# Mutating a minibinder against DsrE

The target is the sulfur reduction protein DsrE from Lactobacillales.

Target sequence: MLKRVIFHVHEMKDWETILPTIQNALNDVEDLQVIVLANGRAVRVAVREEFHQSLEKLVKQGVTIELCQHALQAQGFDPEMVNNRLFTPITSGIAELINRQHDGYAYIRA

Starting binder sequence: QTLSPATQELLIQSYLRWLERRLSRAETERIRRKLQSPRVRRRVLRRMADFNFNDDDDDDDDGAGGESEAARLLRRIARALLAGDDDAV

Nothing here has been measured; all structures and effects on binding are a model's predictions.

## Helix 3 beside the target's arginines

The first mutant, F51D, replaces a phenylalanine on binder helix 3 that only grazes target Arg44 and Gln75. The result is a predicted loss against the starting design, which remains the baseline. Asp51 forms salt bridges with target Arg44 and Arg48, but the binder shifts: its Asn52 leaves target Val47 and Phe77, and its Phe53 leaves Arg48. The new charge pairs probably do not repay that lost packing.

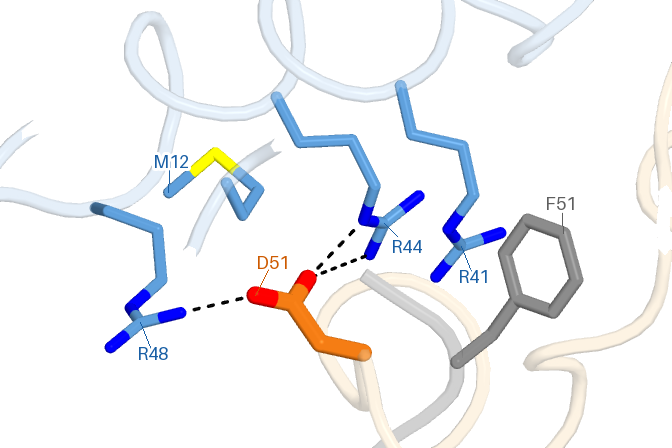
F51D with target Met12, Arg41, Arg44 and Arg48, the old binder overlaid on the new pose; the old side chain is gray, the new one orange and target residues blue. Only one of the repeated predictions is pictured each time, with dashes for its possible hydrogen bonds; a bond that most other predictions lack is treated as absent in the text.

F51E puts a longer acid in place of the same lightly engaged ring. It too gives a predicted loss. Glu51 finds no lasting partner, the pose moves, and binder Asn52 again loses Val47 and Phe77. Since both acids displace the binder, Phe51 may help position helix 3 despite its slight contact with the target.

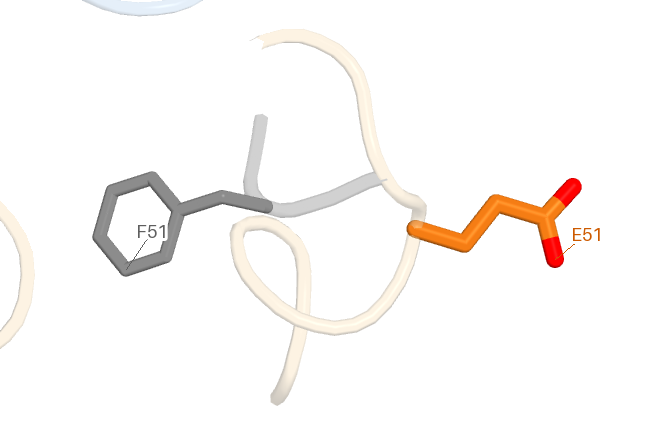
F51E, with the old binder overlaid on the new pose and no target residue near enough to draw.

## Helices 1 and 4 along the target from Gln75 to Met81

L10Q changes a helix 1 leucine that rests against target Met81. The predicted loss is large, and the binder can no longer be placed reliably. With no contacts to inspect, the likely explanation is that a polar amide substitutes poorly for leucine against methionine.

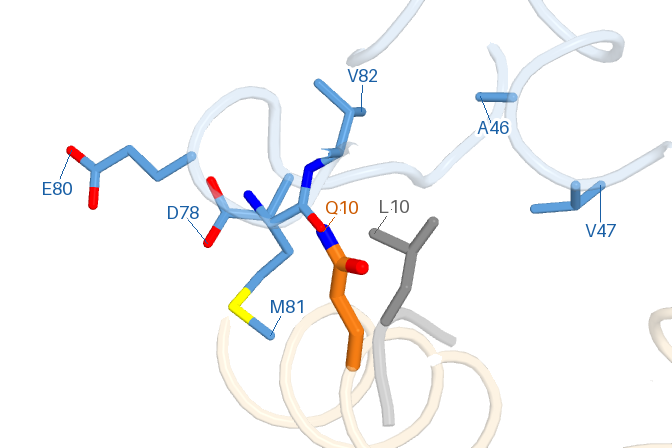
L10Q superposed on the baseline pose, with target Ala46, Val47, Asp78, Glu80, Met81 and Val82.

On helix 4, A70G removes the methyl group that meets target Gln75. A predicted loss follows. Gly70 makes no consistent contact, and in the shifted pose binder Leu11 comes off target Phe77 while binder Ser14 loses its hydrogen bond to the Asp78 backbone. The methyl may help seat the binder, or glycine may loosen the helix.

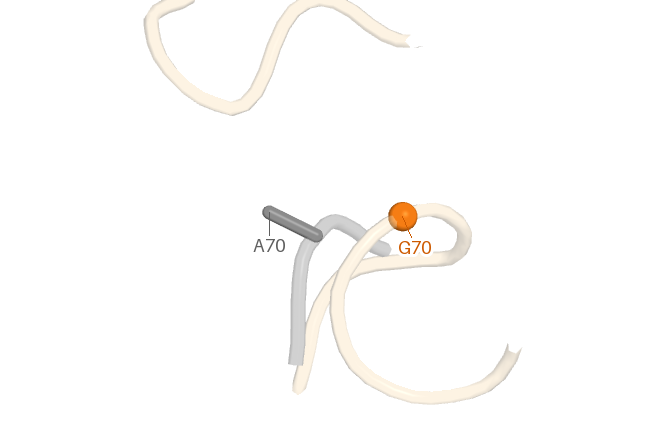
A70G, with the old binder overlaid on the new pose and no target residue within drawing range.

L10A trims the binder leucine lying against Met81 to a methyl group. This brings a large predicted loss, with no dependable pose. Alanine is nonpolar and favors helices, so the position seems to need bulk as well.

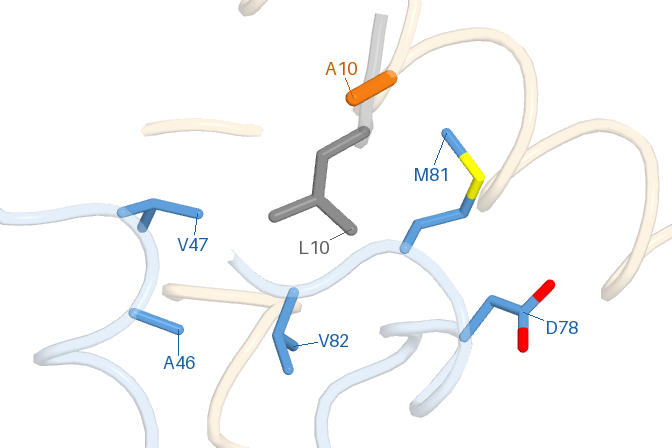
L10A superposed on the baseline pose, with target Ala46, Val47, Asp78, Met81 and Val82.

L10N offers Met81 a polar side chain roughly the shape of the original leucine. Again the predicted loss is large and the placement uncertain. Together, the three substitutions suggest that binder position 10 needs both size and hydrophobicity.

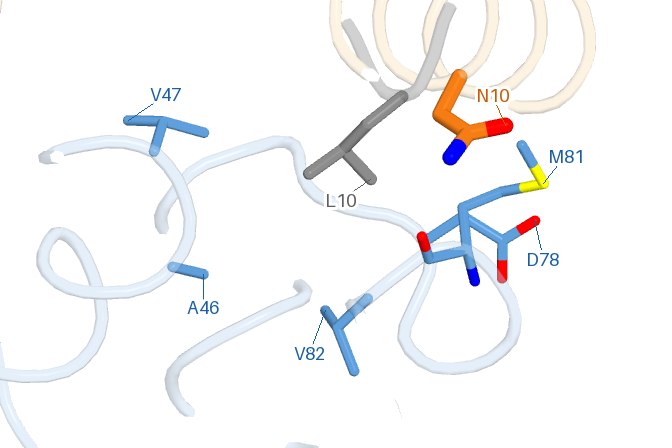
L10N superposed on the baseline pose, with target Ala46, Val47, Asp78, Met81 and Val82.

Further along helix 1, R17K replaces an arginine that lies against target Asp78 and forms salt bridges with it and Glu80. This is a predicted gain, and the mutant becomes the baseline. Lys17 keeps only the Asp78 interactions, while binder Leu10 reaches target Val47 and binder Asn52 adds a backbone hydrogen bond to Arg48. Perhaps the slimmer cation lets the surrounding interface settle more closely.

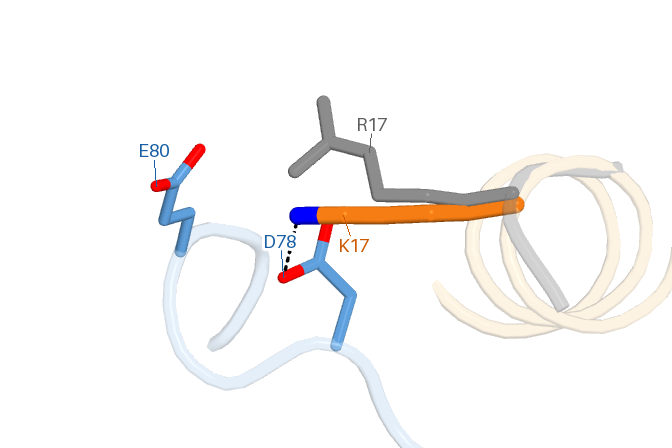
R17K with target Asp78 and Glu80.

## Around target Val47, Gln73 and Met81

T7S removes a methyl from the helix 1 threonine that touches target Val47 and hydrogen-bonds to Glu49. The model predicts a gain, so T7S joins R17K in the baseline. Ser7 preserves both interactions, and binder Leu10 now also meets target Phe77 and Val82, although binder Asn52 loses Phe77. The smaller residue plausibly lets Leu10 sit deeper in this hydrophobic patch.

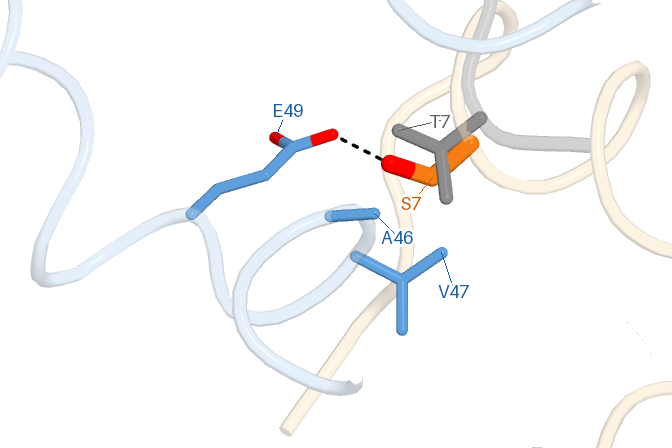
T7S with target Ala46, Val47 and Glu49.

A71Q lengthens a helix 4 alanine that has no regular contact with the target. Predicted binding is essentially unchanged, and the mutation is not kept. Gln71 hydrogen-bonds to the backbone of target Gln73, but binder Asp57 loses its hold on Arg41, so the effects may cancel.

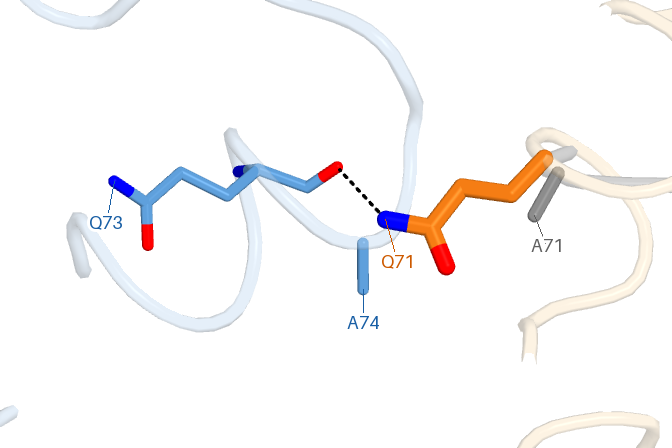
A71Q with target Gln73 and Ala74.

S7F puts an aromatic ring where the binder's serine meets Val47 and Glu49. The outcome is a large predicted loss, and no trustworthy pose emerges. Phenylalanine cannot supply the hydroxyl's hydrogen bond and is probably too big for the space.

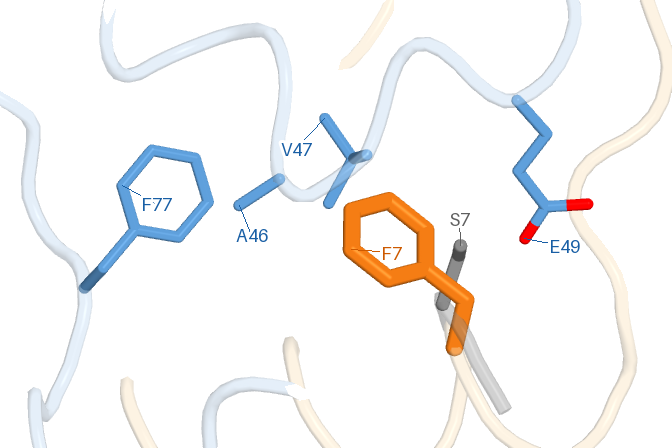
S7F superposed on the baseline pose, with target Ala46, Val47, Glu49 and Phe77.

Q13F exchanges a helix 1 glutamine that leans on target Met81. The prediction hardly moves, and the baseline stands. Phe13 also rests on Met81, while binder Lys17 and Asp57 lose some contacts. Extra hydrophobicity apparently buys little on this side of the methionine.

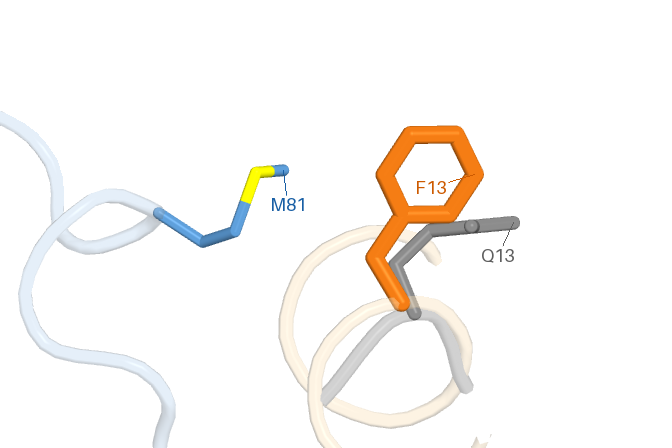
Q13F with target Met81.

S7R replaces the binder serine that hydrogen-bonds to Glu49 with a long, positive side chain. It produces a large predicted loss and leaves the binding mode unresolved. Arginine could in principle pair with the glutamate, so this result, alongside S7F, points to limited room at position 7.

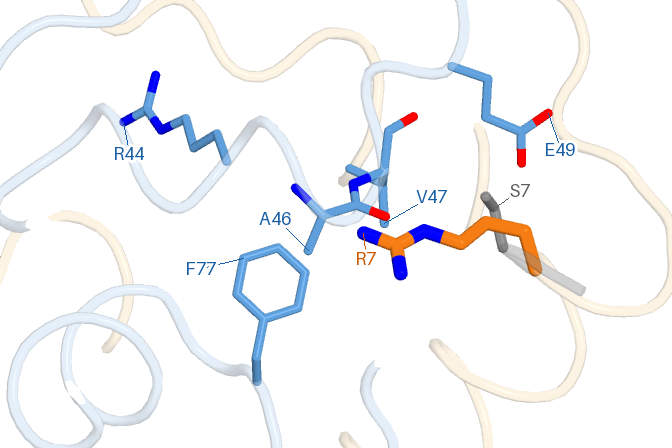
S7R superposed on the baseline pose, with target Arg44, Ala46, Val47, Glu49 and Phe77.

A turn along the helix, L11Q alters a leucine nestled against target Val47 and Phe77. Here the model predicts a large loss. Gln11 merely brushes those two residues, which suggests that they need a nonpolar partner to cover them.

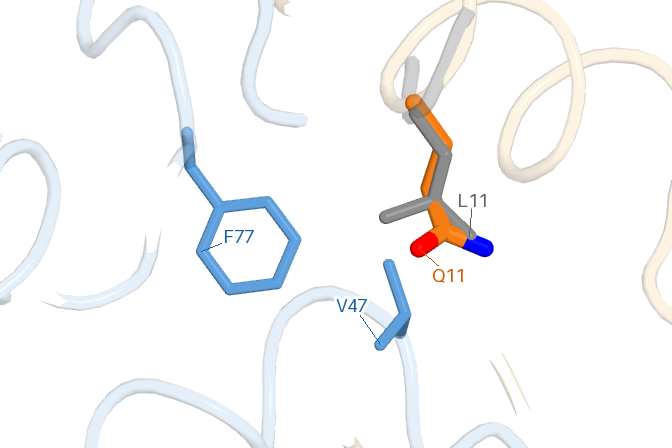
L11Q with target Val47 and Phe77.

## The acidic loop and its flanking helices

F53D swaps the helix 3 ring lying against target Arg48 for a carboxylate. Predicted binding stays about level, so Phe53 remains. Asp53 forms a salt bridge with Arg48, while in the binder's loop Asp57 loses target Arg41 and Asp56 gains a backbone hydrogen bond to it. Arg48 seems to accept either ring packing or charge pairing from this position.

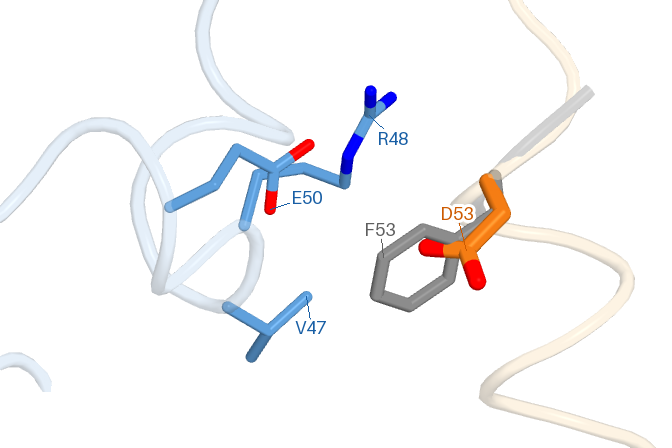
F53D with target Val47, Arg48 and Glu50.

L74Q changes a helix 4 leucine that just skims target Gly76. It yields a predicted gain and enters the baseline alongside R17K and T7S. Gln74 touches Gly76 just as lightly, and a few contacts disappear elsewhere, including that of binder Leu10 with Val47. The contacts do not explain the gain, though a polar residue may suit this peripheral site.

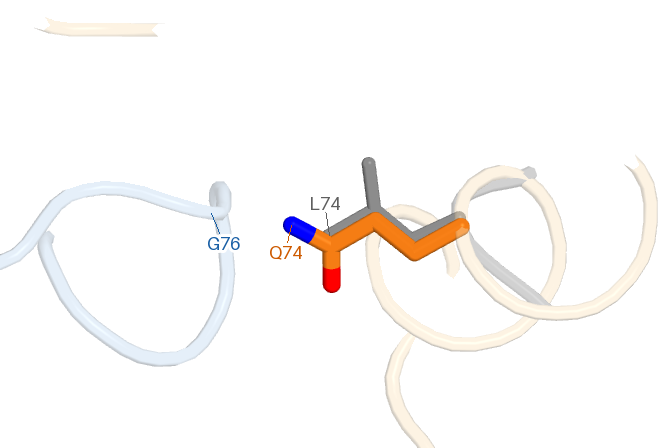
L74Q with target Gly76.

In the binder's loop, D55Y replaces an aspartate that forms a salt bridge with target Arg48. The change is a predicted loss. Tyr55 lies against Arg48 and hydrogen-bonds to it, but the charge pair is gone, as is binder Asn52's backbone hydrogen bond to that arginine. A compact acid probably serves better here than a neutral ring.

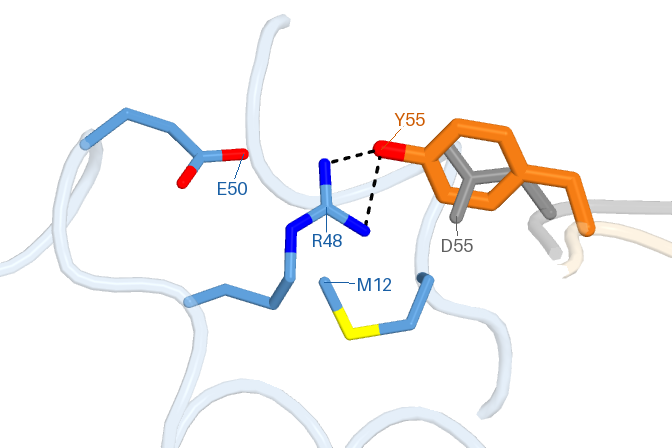
D55Y with target Met12, Arg48 and Glu50.

S68Y enlarges a binder loop serine that touches target Ala74 and hydrogen-bonds to its backbone. There is no appreciable predicted change, and Ser68 stays. Tyr68 spreads over target Gln73 and Ala74, and binder Glu69 and Ala70 make backbone hydrogen bonds with Ala74. These may simply compensate for the serine's lost bond.

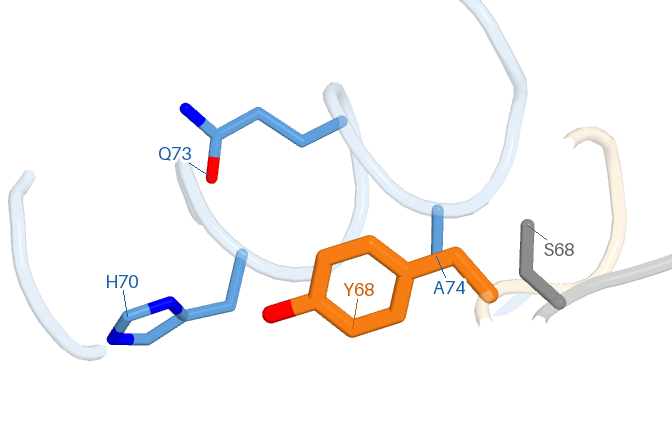
S68Y with target His70, Gln73 and Ala74.

## The whole interface

The best design is T7S+R17K+L74Q, a large predicted gain over the start, with a confidently modelled interface.

Final binder sequence: QTLSPASQELLIQSYLKWLERRLSRAETERIRRKLQSPRVRRRVLRRMADFNFNDDDDDDDDGAGGESEAARLQRRIARALLAGDDDAV

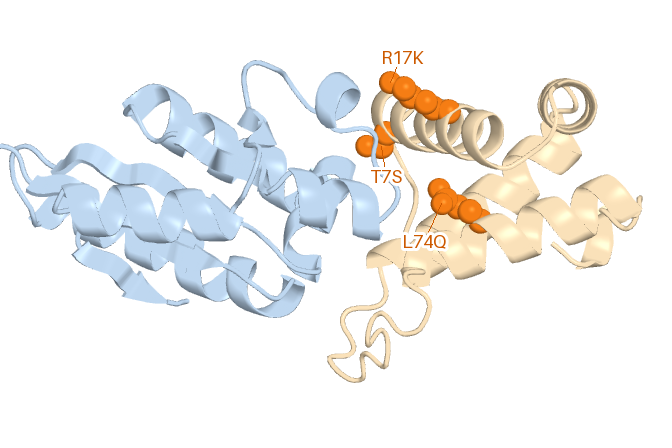
The final complex, with the target pale blue, the binder pale orange and the side chains of T7S+R17K+L74Q as orange spheres.

The predictions favor a binder whose helix 1 covers the target's hydrophobic patch with substantial nonpolar side chains: Leu10 against target Phe77, Met81 and Val82, and Leu11 against target Val47 and Phe77. Beside these, they favor a small hydroxyl-bearing residue at position 7 for target Glu49, serine over threonine, and lysine over arginine at 17 for target Asp78. Binder Ser4 and Ser14 add hydrogen bonds to the same two acidic residues, though neither is varied.

Around this core, the modelled binder meets target Arg48 with Asp55, and target Arg41 and Arg44 with the untested Glu69. Keeping Phe51 and Ala70 appears to preserve the pose, and glutamine is preferred to leucine at 74. Binder positions 13, 53, 68 and 71 each tolerate the one substitution tried, without benefit.

The changes to avoid, on these predictions, are bulk at 7, small or polar residues at 10, a polar residue at 11, acids at 51, tyrosine at 55 and glycine at 70. An added salt bridge or hydrogen bond appears to be worth little when it costs contacts elsewhere.